Our starting design is a 63-residue minibinder, and it has no convincing way of sitting on its target, a bacterial thioesterase domain-containing protein. All the structures and outcomes we will discuss are computed predictions; none has been measured.

The target: MSDAPSVPPAKPSQAALDRYAELFNQSLTLRHFGAQVAFPEGRKVVVTIPELKPEHRGGVGSAAAVNGGILAALFDYAIGTSGALVDPSRRCATVQLSMSFQRPVTGDHLRVEAEIDSQGLTLLFATARVYDSQDRVCGQCQGVVRLSNLPWPSGESPAAN

The starting design: MDKFVKTIRARFVDGDSSVTVYIYIYRKSSSHYKVTILFDYDDDDFDDFDKAYLFLFSAFDYF

In silico complex, binder last:
Amino acid sequence: MSDAPSVPPAKPSQAALDRYAELFNQSLTLRHFGAQVAFPEGRKVVVTIPELKPEHRGGVGSAAAVNGGILAALFDYAIGTSGALVDPSRRCATVQLSMSFQRPVTGDHLRVEAEIDSQGLTLLFATARVYDSQDRVCGQCQGVVRLSNLPWPSGESPAAN
Amino acid sequence: MDKFVKTIRARFVDGDSSVTVYIYIYRKSSSHYKVTILFDYDDDDFDDFDKAYLFLFSAFDYF
């Protein structure tokens, strides 16, 4: 019996990340939001809603602004899937999200971008920002994500989010 | 000045697993809110994280 040698983590291939995004985007929840996840150049997570609809809007005090709950969910998608940038074969679980909503998100589209700030053995620390249609930063989120030892996708489920 | 707005706590159960979600909302100014969400899983692995999204959507109807 031999111990496995210590090997630096390999960067996931863009093909593995694209397959991860394809499976994740089949989620009924993401389709309901009209949202999409992508991993451009394997360096960050981008979540987009390319066409904002009335169902996305209407928080307290603003009929035109995107609801804060939708923004929180998008931050969770962006930060929660950032573990794929490390290992797209393992499940991720969000441990903590700390959000700051600073400006209403208005206009006809939005995006959230997340990137990993630091990586421990089992915990990832990531930051995300939401941008409105004029590329203004409207909010920020810091998150803690745990990589599970369970495989993803689990049992070939198309909605393994 | 940060003012406490609310705490929301919900427990989601799915099969043999559960997660408790705590949401803390503070107001920093008239146009600036801070929100912290903690996920407390009750088993060895993270089986229930997908269910927390449904609760988050309803918890933010205030803004």

## Variant 1

V35A+Y62F ranks better and becomes the incumbent. A defined pose appears, with Ala35, on the binder's third strand, making a backbone hydrogen bond to target Met99. Phe62, in the tail, only grazes target Val60. A smaller side chain may let the strands meet, though neither substitution is tested alone.

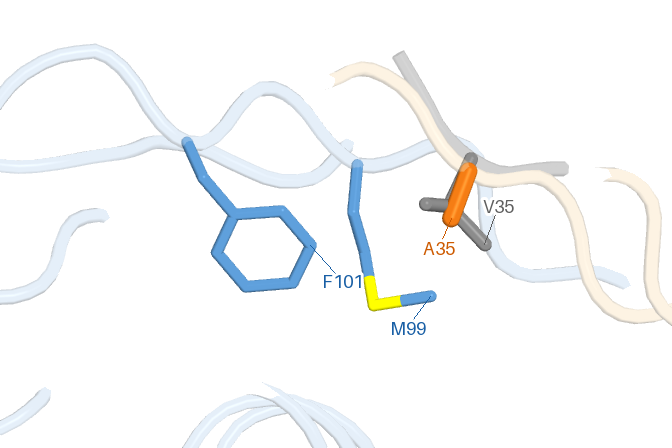
V35A near target Met99 and Phe101, with the old side chain gray, the new orange and target residues blue. Dashes in these pictures mark polar contacts in a single prediction; the text counts only contacts that most of the models share.

## Variant 2

A35Y+Y41T ranks worse. The pose becomes uncertain, taking with it Ala35's bond to target Met99 and, further along the strand, Tyr41's packing on target Ala93 and hydrogen bond to the Thr94 backbone. Either substitution could be responsible.

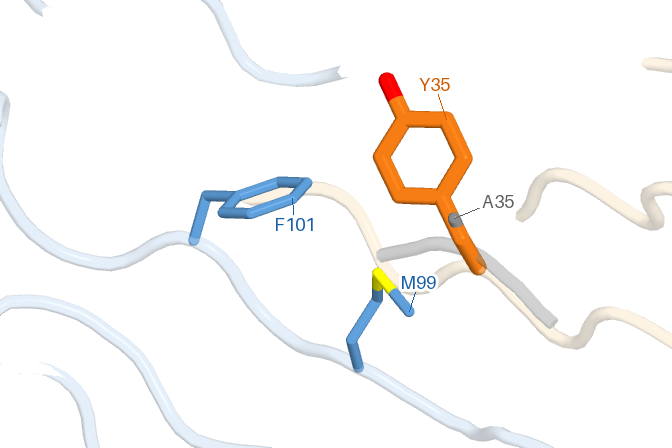
A35Y beside target Met99 and Phe101.

## Variant 3

A35Y alone also ranks worse, again without a reliable pose. Tyrosine here is thus enough to unsettle the complex, probably because its ring cannot fit where the backbone approaches target Met99.

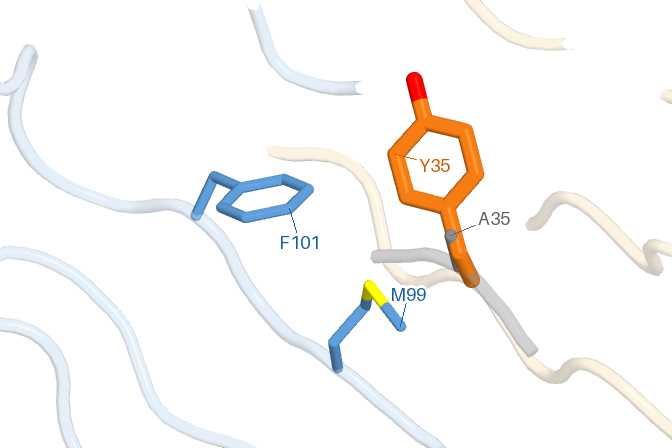
A35Y with target Met99 and Phe101.

## Variant 4

With D14K+S31N the design ranks better, and both are carried forward. Position 14, on the first strand, has no lasting target contact either way. In a loop, Ser31 skimmed target residues 101 to 103, whereas Asn31 rests against Pro104. Binder Asp45 also gains a salt bridge to target Arg91. We cannot divide the credit.

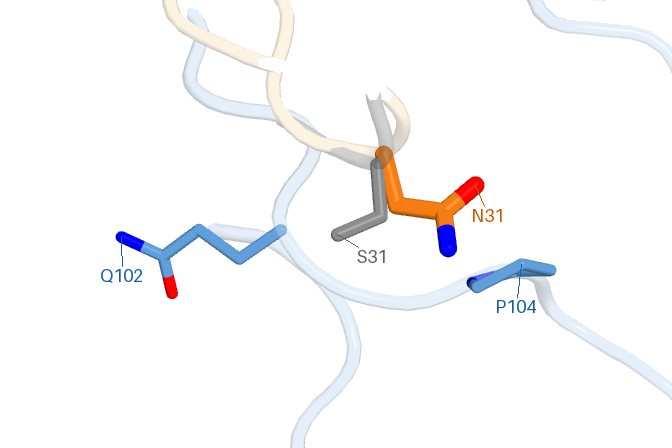
S31N near target Gln102 and Pro104.

## Variant 5

F4L+A52V ranks better, giving a new incumbent. Neither position, in the first strand and the helix respectively, holds a target contact before or after. Yet the pose shifts: binder Asp50 gains a hydrogen bond to target Thr29, and binder Phe49 leaves target Phe24. Altered packing within the binder might be the cause.

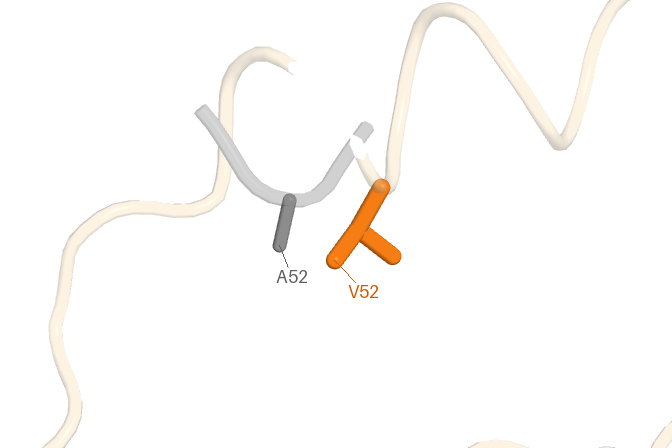
A52V, with no target residue close enough to draw.

## Variant 6

L38P+F57D ranks far worse, and no dependable pose remains. Leu38 lay against target Gln96, and Phe57, in the helix, against target Ile70. Both changes look costly: proline lacks a backbone NH and suits strands poorly, while aspartate brings charge to a hydrophobic contact.

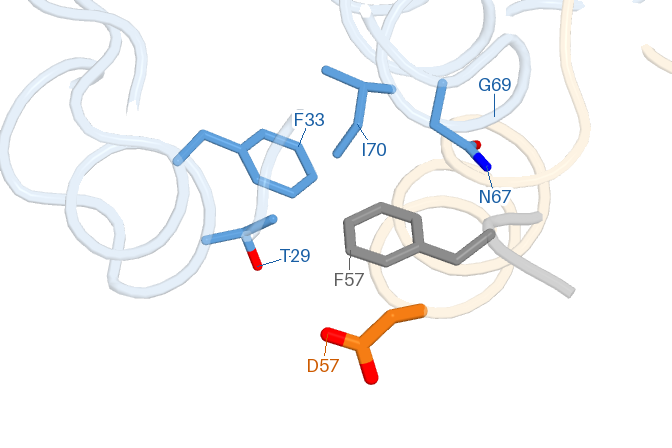
F57D, with the variant laid onto the earlier pose, near target Phe33, Gly69 and Ile70.

## Variant 7

H32A+Y53V ranks worse. On the strand, His32 hydrogen-bonded to target Ser100 and packed on Gln102; alanine merely brushes Phe101. On the helix, Val53 keeps tyrosine's contacts with target Thr29, Phe33 and Tyr77 but loses Ala73 and the hydrogen bond to Asp76. Each truncation removes a polar interaction, which new contacts elsewhere apparently fail to replace.

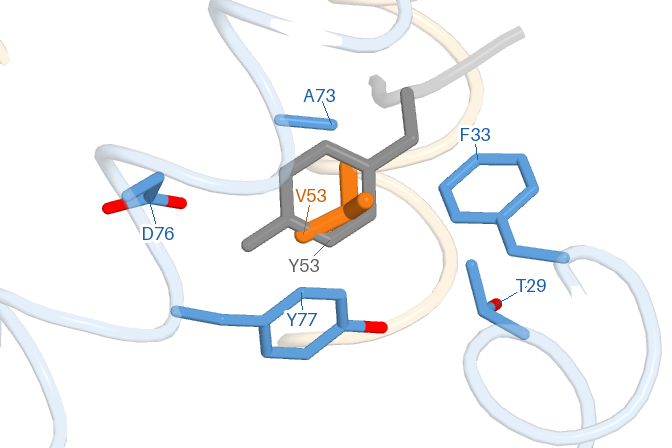
Y53V among target Thr29, Phe33, Ala73, Asp76 and Tyr77.

## Variant 8

F62L ranks about the same, so the incumbent stays. Phenylalanine only grazed target Val60, and leucine makes no regular contact, suggesting that this ring contributes little.

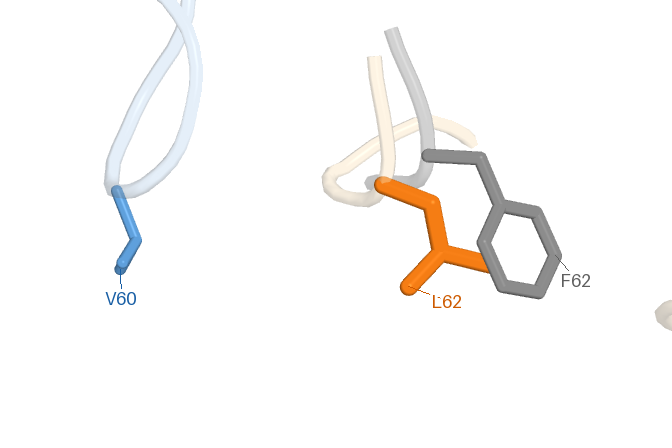
F62L beside target Val60.

## Variant 9

N31M+D45Y leaves the ranking essentially unchanged and is not kept. In the incumbent's shifted pose, both loop residues touch the target only lightly. Met31 now packs on target Pro104 and Tyr45 on Leu150, but this extra peripheral contact brings no evident benefit.

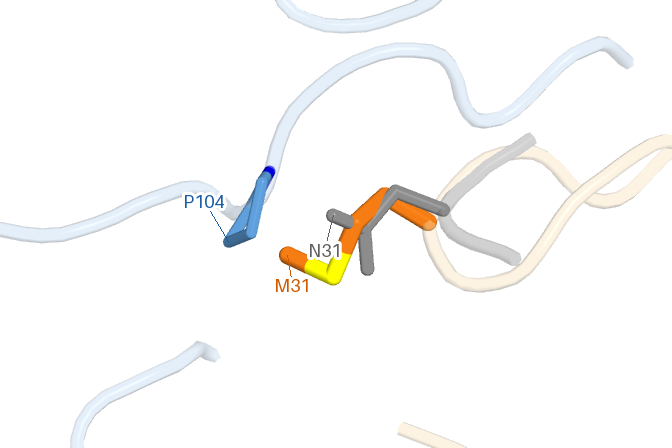
N31M next to target Pro104.

## Variant 10

I37V+D45G ranks worse. Val37 preserves the strand's backbone bond and packing with target Leu97, but no longer reaches Met99. Gly45 gains a backbone bond to target Arg91, and binder Phe60 picks up Met99. The shorter side chain or a floppier loop could explain the decline.

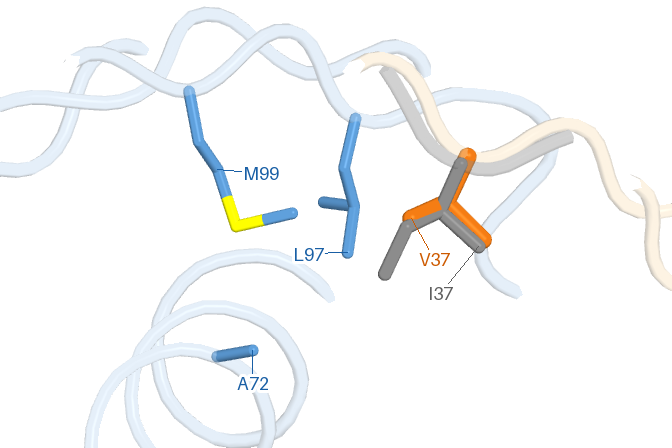
I37V with target Ala72, Leu97 and Met99.

## Variant 11

F63W ranks level with the incumbent, which stays. The binder's last residue gives up its packing and backbone bond with target Gly68, keeps Phe101, and reaches Arg103 and Pro104. The larger ring seems to trade one foothold for another.

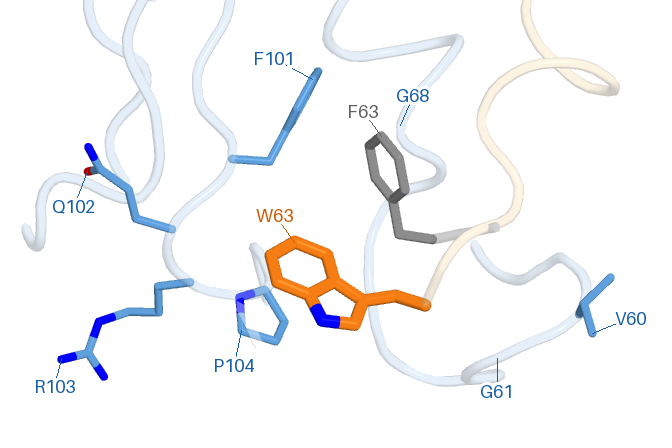
F63W near target Gly68, Phe101, Arg103 and Pro104.

## Variant 12

Y53R ranks better and takes over as incumbent. Arginine gives up tyrosine's packing on target Thr29, Phe33 and Ala73, stays against Asp76 and Tyr77, and replaces the hydrogen bond to Asp76 with a salt bridge. Binder Asp50 switches from target Thr29 to Ser27, while binder Asp47 and Phe49 gain target Ser154 and Ala93. Pairing charges plausibly matters more here than broad aromatic contact.

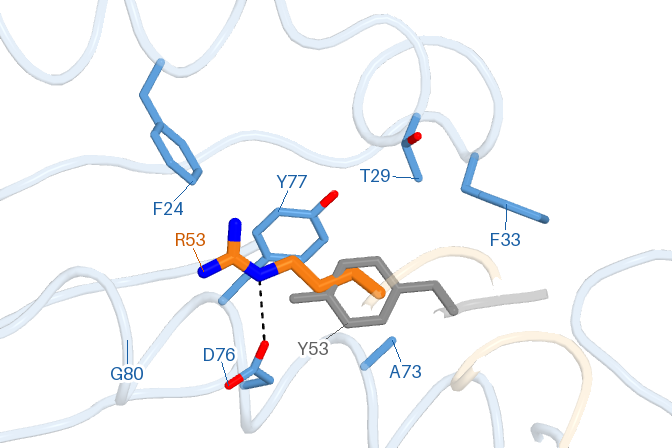
Y53R among target Thr29, Phe33, Asp76 and Tyr77.

## Variant 13

For D45P+R53F, the ranking is far worse. Phe53 packs on target Thr29, Phe33 and Ala73 but abandons Asp76 and Tyr77. Pro45 loses the loop's backbone bond to target Arg91, and binder Asp50 loses its bond to target Tyr77. The missing salt bridge is a likely cause, though proline may share the blame.

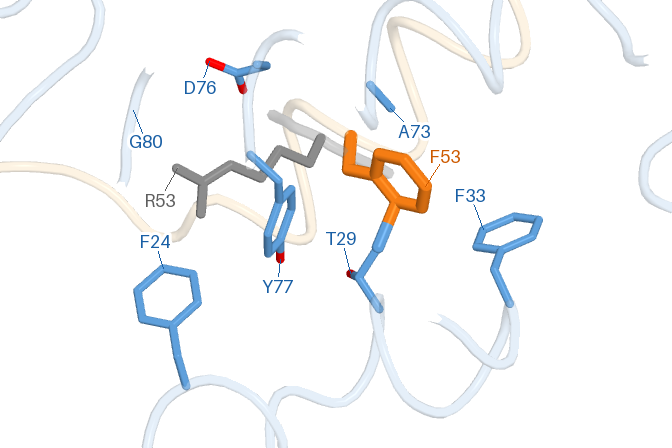
R53F with target Thr29, Phe33, Ala73 and Asp76.

## Variant 14

T36M+F60N ranks about the same and is set aside. Either residue at strand position 36 just skims target residues 96 to 98. In the helix, Phe60 packed on target Gly68, Gly69 and Ala72, while asparagine hardly reaches Asn67. Binder Phe62 moves onto target Gly69, perhaps compensating.

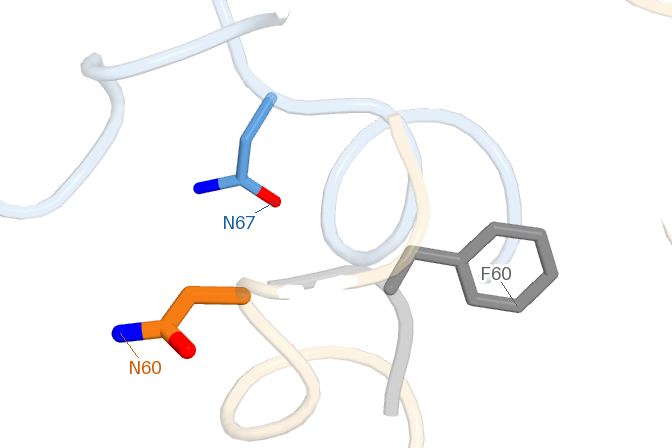
F60N near target Asn67, with the old binder laid onto the new pose.

## Variant 15

D50L+D61S, both in the helix, ranks far worse. Asp50 hydrogen-bonded to target Ser27 and Tyr77; leucine can do neither and only brushes Thr29, Pro158 and Ala159. Binder Asp45 and Asp47 also lose their bonds to the target. Position 61 touches lightly before and after, making the loss of Asp50 the likelier cause.

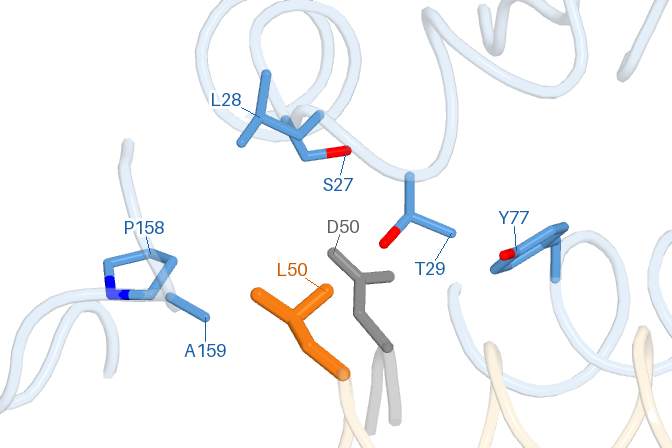
D50L near target Ser27, Thr29 and Tyr77.

## Variant 16

F63I ranks better and is carried forward. Isoleucine still packs on target Gly68 and Phe101, but its backbone bond goes to Val60 instead of Gly68. In the binder helix, Phe60 trades glycine packing for a backbone bond to target Gly69, while Leu56 and Phe57 gain contacts with target Asp76 and Gly69. A more compact final residue may let the helix settle.

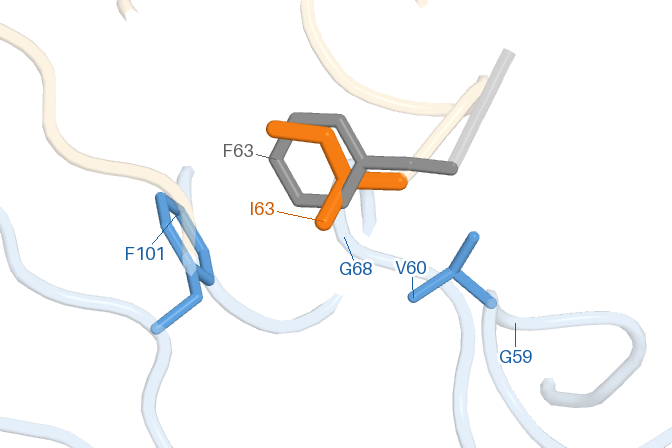
F63I beside target Val60, Gly68 and Phe101.

## Variant 17

R53Y ranks far worse. Tyrosine recovers its broad packing and hydrogen bond to target Asp76, but the salt bridge goes, as do binder Asp50's bond to target Ser27 and binder Phe49's contact with target Ala93. This lone reversal supports the inference that the site prefers a positive charge.

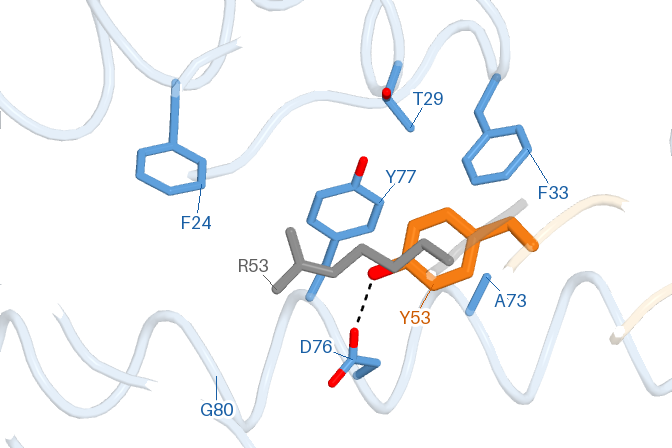
R53Y among target Thr29, Phe33, Asp76 and Tyr77.

## What this target wants

The best design is variant 16, which carries F4L+D14K+S31N+V35A+A52V+Y53R+Y62F+F63I. It ranks far better than the start and has a confidently predicted interface.

Its sequence: MDKLVKTIRARFVKGDSSVTVYIYIYRKSSNHYKATILFDYDDDDFDDFDKVRLFLFSAFDFI

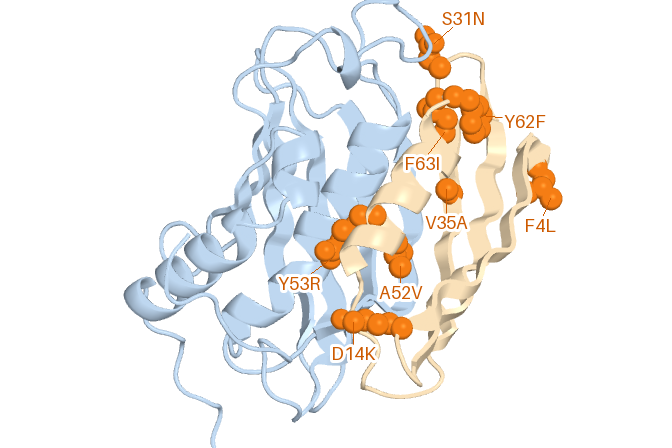
The final complex, with the target pale blue, the binder pale orange and side chains that differ from the start as orange spheres.

The predictions favor a binder strand that pairs with the target's own, through backbone bonds from binder positions 33, 35, 37 and 39 to target Phe101, Met99, Leu97 and Val95. Position 35 does best small. His32, Ile37 and Tyr41 supply polar and hydrophobic contacts that seem worth keeping, although each was changed only alongside another residue.

On the binder helix, the clearest preference is arginine at 53, facing target Asp76. The predictions also point to a hydrogen-bonding aspartate at 50 for target Ser27 and Tyr77, and a hydrophobic residue at 57 for target Phe33 and Ile70. At the tail, position 63 prefers isoleucine to either aromatic tried, while 31, 36 and 62 appear tolerant.

They argue against bulk at 35 and uncharged replacements at 53 and, from paired substitutions only, against proline at 38 or 45, leucine at 50 and charge at 57.